# Design review: a minibinder against ribosomal protein uL30

The target was uL30, a protein of the large ribosomal subunit, from Chloroflexota; the sequence used may represent only one domain.

Target sequence: MPKPEQETPKTVRITLVRSPIGYSERQKATVRALGLRRLNQTVEHADSPTLRGMIAKIPHLVEVEEGNAL

The site lay mainly on two helical stretches of the target, one running from Arg26 to Ala33 and the other from Pro49 to Lys57, with His45 to Ser48 alongside. The binder, 92 residues long, faced it with helices 4, 5 and 6 and a loop.

Starting binder: DEELLKSLGPYAPIFIEFREALGESPEAGLQALENSDSEDAQLMAQFFRQAMKGDISDEVLERLLNIMEEDPEAENFFQESTKLFLEAEANQ

Predicted starting complex, target first:
């Protein structure tokens, strides 16, 4: 049964905008760990220092939108 | 969720332990992974600790990729665990 819960953490939306093919194994691993499997796929993760560390490994492959979706 | 746990295969028990430990703190979650018998779970904890510092080593990333490419259940485990850890960290 759905009901109001405590506030959700701030989230970011991460979209894979370039193919990881042809990039290093380490960049592919980070893309896959975030759940990005297809070009133009978007995933949503809670914003945290750990997430930012992961994004920092692949800034050229992803676009990041901050804030909760409508 | 039974569907999620099925997708994790042999990783389901350590995922449950990790999820419970995260209820206490992100650090407790990391310790549960590190204390497990699963080398894959231990590697994931190393990955999270390095990501928190902003300095993930090439060795850890290469090992993770090799596992995920060969084992879909391990990949599910890593992806779901990443989601939970990030949530736990954000809630602290």
């Amino acid at each position: 049964m759905p009901k109001p819960e405590q506030e959700t953490p701030k989230t970011v939306r991460i979209t894979l905008v370039r193919s990881p093919i042809g990039y290093s194994e380490r960049q592919k691993a980070t893309v896959r760990a975030l759940g990005l499997r297809r070009l133009n796929q978007t995933v949503e993760h809670a914003d945290s220092p750990t997430l930012r560390g992961m994004i920092a490994k692949i800034p050229h492959l992803v676009e990041v939108e901050e804030g909760n979706a409508l | 969720d039974e569907e999620l746990l099925k997708s994790l295969g042999p990783y389901a028990p350590i995922f449950i332990e990790f999820r419970e430990a995260l209820g206490e703190s992100p650090e407790a979650g990391l310790q549960a992974l590190e204390n497990s018998d699963s080398e894959d779970a231990q590697l994931m904890a190393q990955f999270f600790r390095q990501a928190m510092k902003g300095d993930i080593s090439d060795e850890v990333l290469e090992r993770l990729l090799n596992i995920m490419e060969e084992d879909p259940e391990a990949e599910n485990f890593f992806q779901e665990s990443t989601k939970l850890f990030l949530e736990a960290e954000a809630n602290q």

Every structure and binding effect described here was a computational estimate, presumably a sensible one, and none was measured. Mutations refer to the binder, and each mutant was built on the best design so far and compared with it.

## Helix 5 and the end of helix 6

L65S/E89D changed Leu65, which lay against target Glu25, Lys28 and Ala29, and Glu89, which hydrogen-bonded to target Ser48 and Thr50 and touched Pro49. Predicted binding was unchanged, and the starting design stayed. Ser65 traded the leucine's broader packing for a hydrogen bond to target Glu25, while Asp89 kept its hydrogen bonds but lost Pro49. Binder Ala90 also met target Ala46, so gains and losses may have balanced.

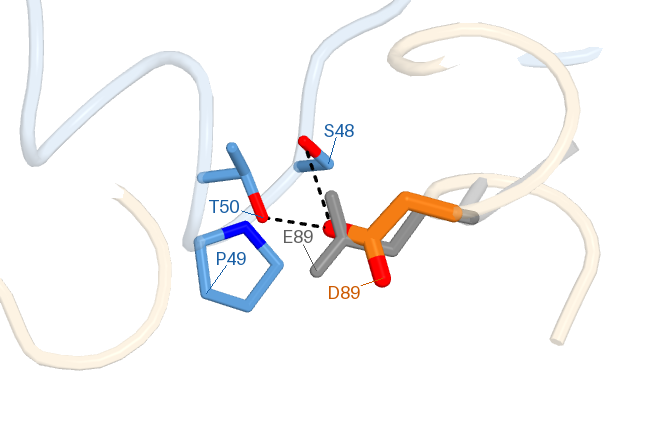
E89D beside target Ser48, Pro49 and Thr50, with the old side chain in gray, the new one in orange and target residues in blue. Each close-up shows one of several predicted models, with close polar atoms joined by dashes; the text goes by what most predictions agree on, which may be fewer bonds.

E62D shortened a helix 5 glutamate that had no lasting contact with the target. The mutant ranked about level and was not kept. Asp62 formed a salt bridge with target Arg26, perhaps of little value because binder Asp58 already paired with that arginine.

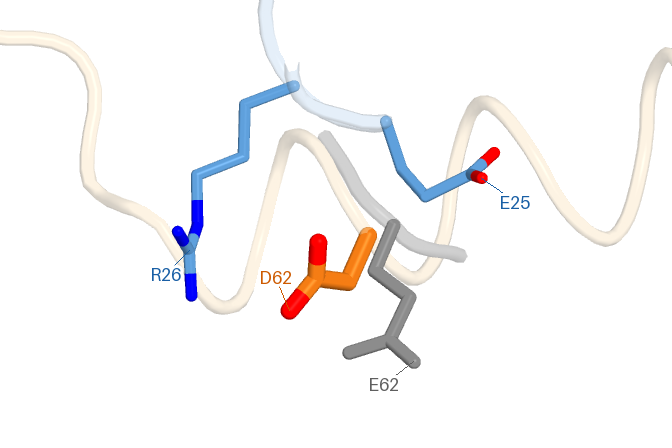
E62D near target Glu25 and Arg26.

M68E replaced a methionine that rested on target Ala29 and Arg32 and made a backbone hydrogen bond to the latter. The modelled interface deteriorated. Glu68 only grazed Arg32, suggesting that an opposite charge nearby could not make up for the lost packing.

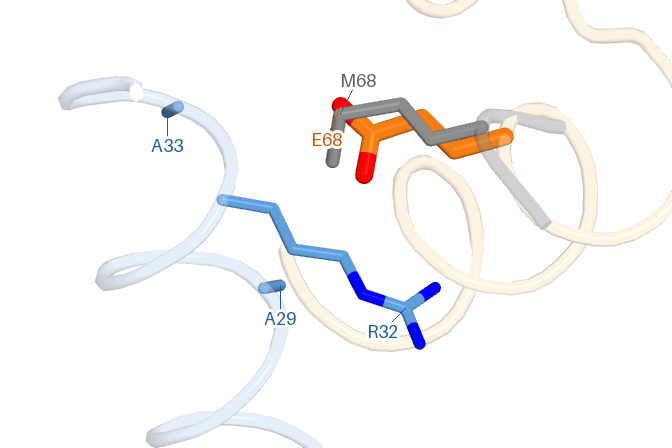
M68E with target Ala29, Arg32 and Ala33.

## Around target Thr50 and Met54, and the periphery

M52Q/T82V altered Met52 in helix 4, which touched target Thr50, and Thr82 in helix 6, which touched target Met54. Predicted binding improved, and this became the best design so far. Val82 stayed against Met54, while Gln52 only brushed target Pro49 and Thr50. Binder Glu89 gained a hydrogen bond to the Thr50 backbone, although binder Phe47 and Phe48 lost contact with target Ala33 and Met54, respectively. Exchanging a hydroxyl for a methyl plausibly suited the nonpolar methionine, but neither mutation was tested alone.

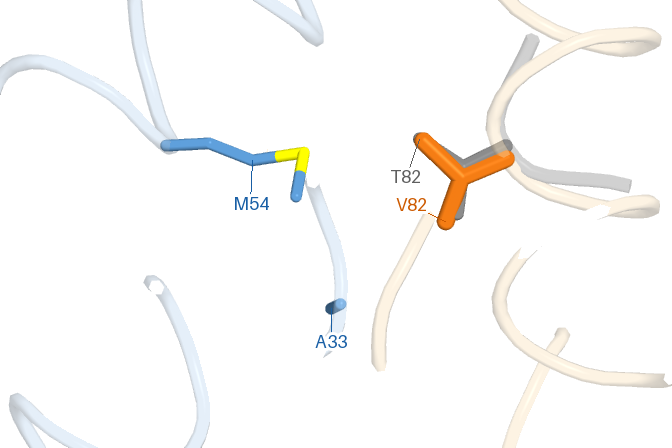
T82V with target Ala33 and Met54.

E70S removed a charge from a helix 5 position with no stable target contact. Predicted binding stayed much the same, and Glu70 was retained. The serine found no partner either, which probably explained the indifference.

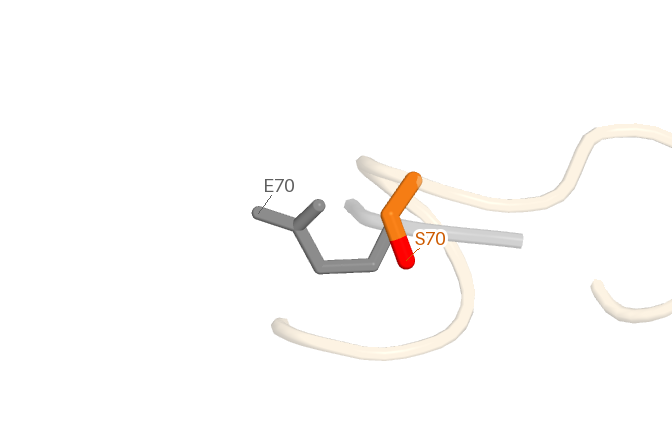
E70S, with no target residue near enough to draw.

L86I changed a helix 6 leucine nestled against target His45, Thr50 and Leu51. The ranking hardly moved, so leucine stayed. Ile86 kept Thr50 and Leu51 and exchanged His45 for Ala46; this patch apparently accepted either branched shape.

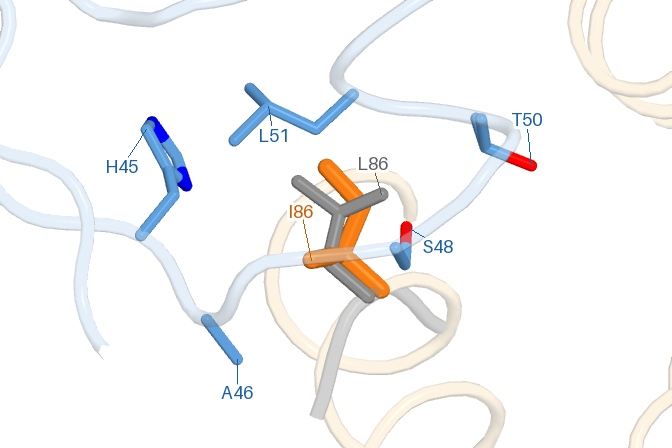
L86I among target His45, Ala46, Thr50 and Leu51.

In A51T/E75D, the original alanine sat against target Thr50 and the glutamate formed a salt bridge with target Arg32. This mutant was expected to be a weaker binder. Both contacts survived, Asp75 added a salt bridge to target Arg37, and binder Glu87 reached target Ala46. However, binder Ile56 lost its hold on target Met54 and Lys57. The bulkier Thr51 may have displaced that loop, though the two mutations could not be separated.

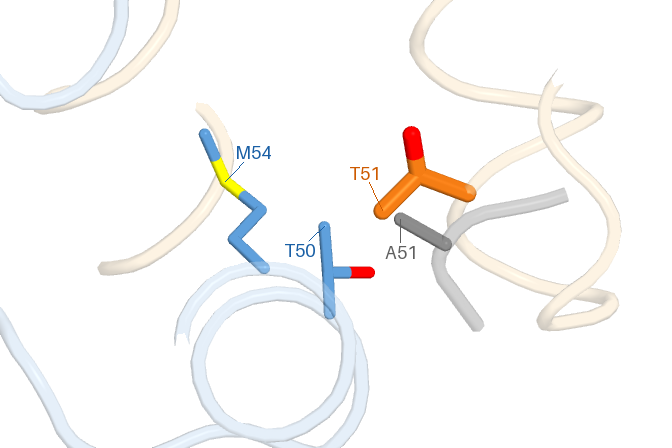
A51T next to target Thr50 and Met54.

## Helix 5 opposite target Arg26 to Thr30

L61E put an acid in place of a leucine that leaned on target Arg26 and Ala29. It ranked higher and was carried forward with M52Q/T82V. Glu61 hydrogen-bonded to both the side chain and backbone of target Thr30 and lay against Lys57, while binder Met68 shifted from target Ala29 to Ala33. The carboxylate probably satisfied polar groups that leucine could not, helped by the positively charged surroundings.

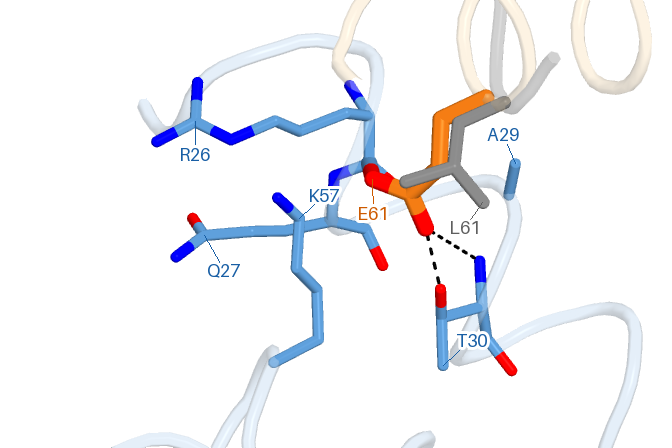
L61E with target Arg26, Ala29, Thr30 and Lys57.

E61L/N66R exchanged that partner of target Thr30 for leucine and replaced Asn66, which had no regular target contact. Predicted binding was reduced. Leu61 returned to target Arg26 and Ala29, Arg66 found no partner, and binder Asp58 lost a salt bridge with target Lys57. Given the result of L61E alone, the reversion was the likely cause.

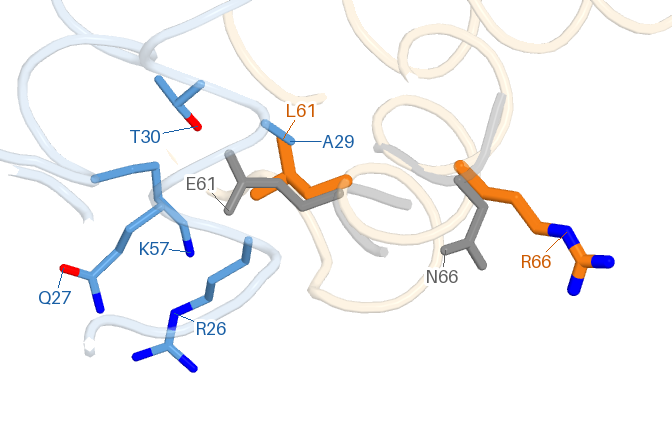
E61L/N66R with target Arg26, Ala29, Thr30 and Lys57.

F47M/E61T changed both the phenylalanine against target Met54 and the glutamate bonded to target Thr30. The pair ranked lower. Met47 still touched Met54, but Thr61 rested on target Arg26 without bonding to Thr30, and binder Ile56 and Asp58 lost their polar links to target Lys57. Threonine may have been too short to stand in for glutamate, although F47M could also have contributed.

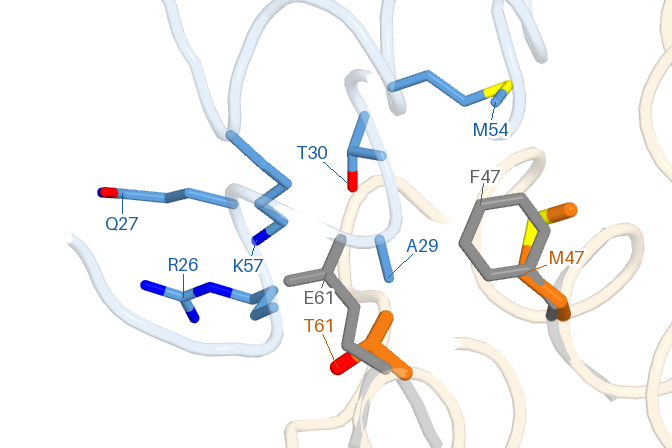
F47M/E61T with target Arg26, Thr30, Met54 and Lys57.

E61M offered a long, uncharged side chain where glutamate had engaged target Thr30 and Lys57. It was predicted to diminish binding sharply. Met61 touched target Arg26, Ala29 and Thr30 without hydrogen bonding, and binder Ile56 came away from target Met54 and Lys57. Reaching Thr30 was apparently not enough without the carboxylate, which may also have steadied the neighboring loop.

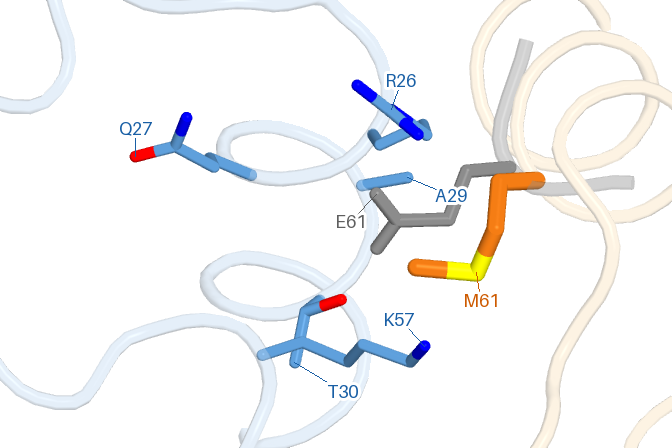
E61M beside target Arg26, Ala29, Thr30 and Lys57.

E61L/A90N again replaced the glutamate at target Thr30, together with an alanine that touched target Pro9. A weaker binder was predicted. Asn90 hydrogen-bonded to the backbones of target Lys10 and Asp47 and contacted Ala46, while Leu61 moved back to Arg26 and Ala29. The new bonds at the edge seemingly could not offset the loss of Glu61.

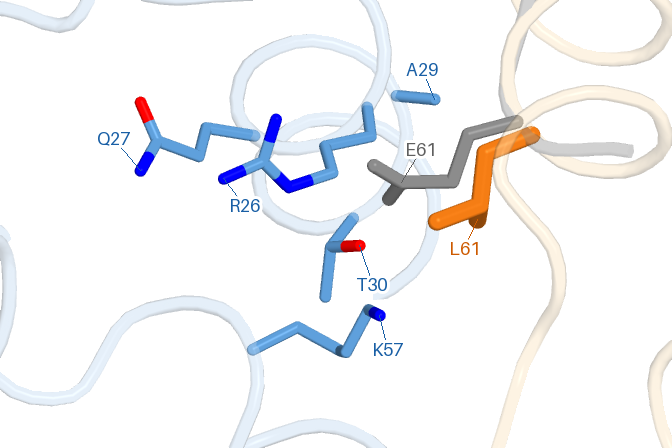
E61L near target Arg26, Ala29, Thr30 and Lys57.

## Helices 4 and 6 along target Glu44 to Met54

A51W/E89L enlarged the alanine against target Thr50 and replaced the glutamate bonded to target Ser48 and Thr50. The mutant ranked far lower. Its placement on the target was too uncertain for contacts to explain the result. Crowding by tryptophan and the loss of hydrogen bonding with leucine were both plausible causes.

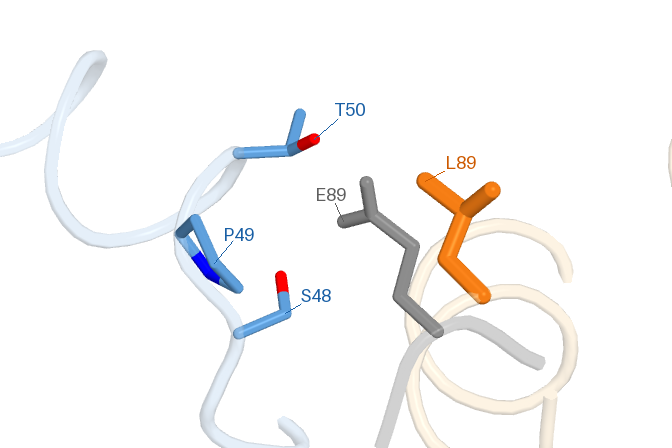
E89L with target Ser48, Pro49 and Thr50.

F47S exchanged the aromatic ring on target Met54 for a small polar group. The modelled interface deteriorated severely. Ser47 made no lasting target contact, and binder Glu61 lost its bond to the target Thr30 backbone. The ring probably both covered Met54 and supported the surrounding interface.

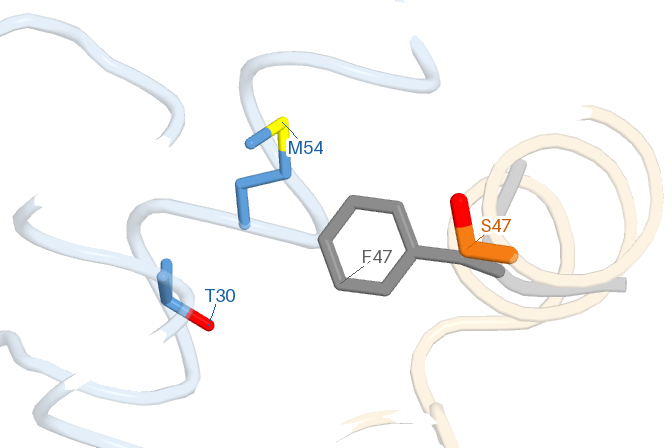
F47S with target Thr30 and Met54.

K83R altered a helix 6 lysine that only skimmed target His45. Predicted binding was essentially unaffected, and the mutation was not adopted. Arg83 hydrogen-bonded to the backbone of target Glu44, a peripheral bond that may have offered little over bonding to water.

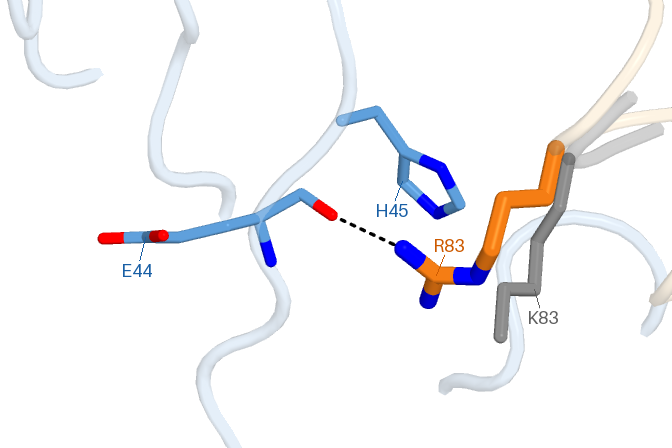
K83R beside target Glu44 and His45.

## Packing on target Arg32, Thr50 and Lys57

M68L/F85R changed Met68, then against target Arg32 and Ala33, and Phe85, which covered target Thr50. Predicted binding fell. Leu68 contacted target Ala29 and Arg32, with a backbone hydrogen bond to the latter, whereas Arg85 scarcely reached Thr50. Lost aromatic packing was a reasonable explanation, but a cost from M68L could not be excluded.

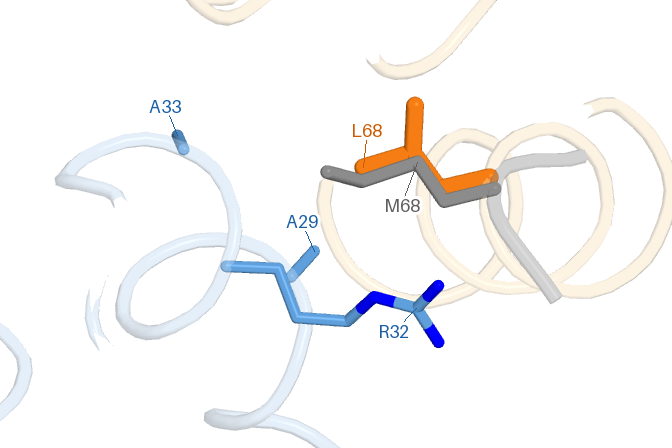
M68L with target Ala29, Arg32 and Ala33.

I56W/F85Y enlarged the loop isoleucine, which touched target Met54 and Lys57 and made a backbone hydrogen bond to Lys57, and added a hydroxyl to the ring on target Thr50. The combination ranked lower. Both new residues kept their packing partners, and binder Glu61 gained a salt bridge to Lys57. Yet the loop's hydrogen bond disappeared, as did the links from binder Ala51 to target Thr50, Asp58 to target Lys57, and Glu61 to the target Thr30 backbone. Extra bulk from either mutation may have shifted the fit.

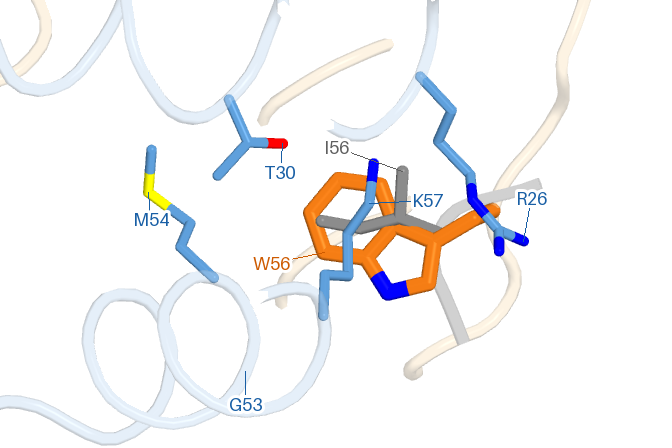
I56W among target Thr30, Gly53, Met54 and Lys57.

## The interface as a whole

The best design overall carried M52Q/L61E/T82V. It ranked far higher than the starting design, and its interface was predicted with confidence.

Final binder: DEELLKSLGPYAPIFIEFREALGESPEAGLQALENSDSEDAQLMAQFFRQAQKGDISDEVEERLLNIMEEDPEAENFFQESVKLFLEAEANQ

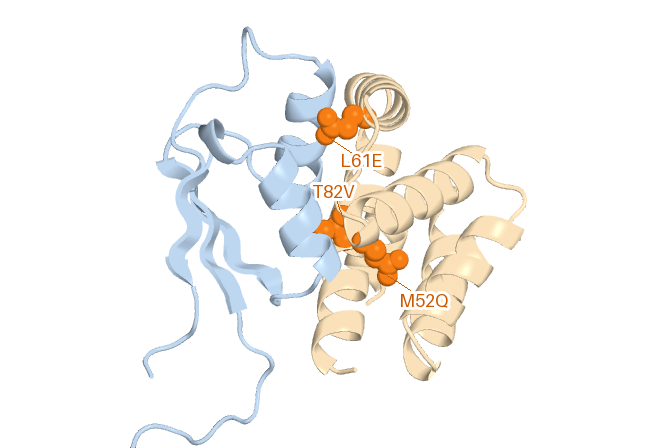
The final complex, with the target in pale blue, the binder in pale orange and the side chains changed by M52Q/L61E/T82V as orange spheres.

The predictions most clearly favored glutamate at binder position 61, hydrogen-bonded to target Thr30, and a large nonpolar residue such as phenylalanine at 47, against target Met54. Around these, they favored nonpolar packing from binder Met68 on target Arg32 and Ala33, and accepted leucine or isoleucine at 86. Paired mutations gave more tentative support to a small residue at 51, isoleucine at 56, phenylalanine at 85, and Gln52 together with Val82. Binder acids completed the modelled interface: Asp58 at target Arg26 and Lys57, Glu75 at target Arg32, and glutamate or aspartate at 89 facing target Ser48 and Thr50.

Extra polar contacts from binder positions 62 and 83 brought no predicted gain. The predictions argued against replacing Glu61 with an uncharged residue, putting a small polar residue at 47 or an acid at 68 and, less certainly, adding bulk at 51 or 56, a positive charge at 85 or a nonpolar side chain at 89.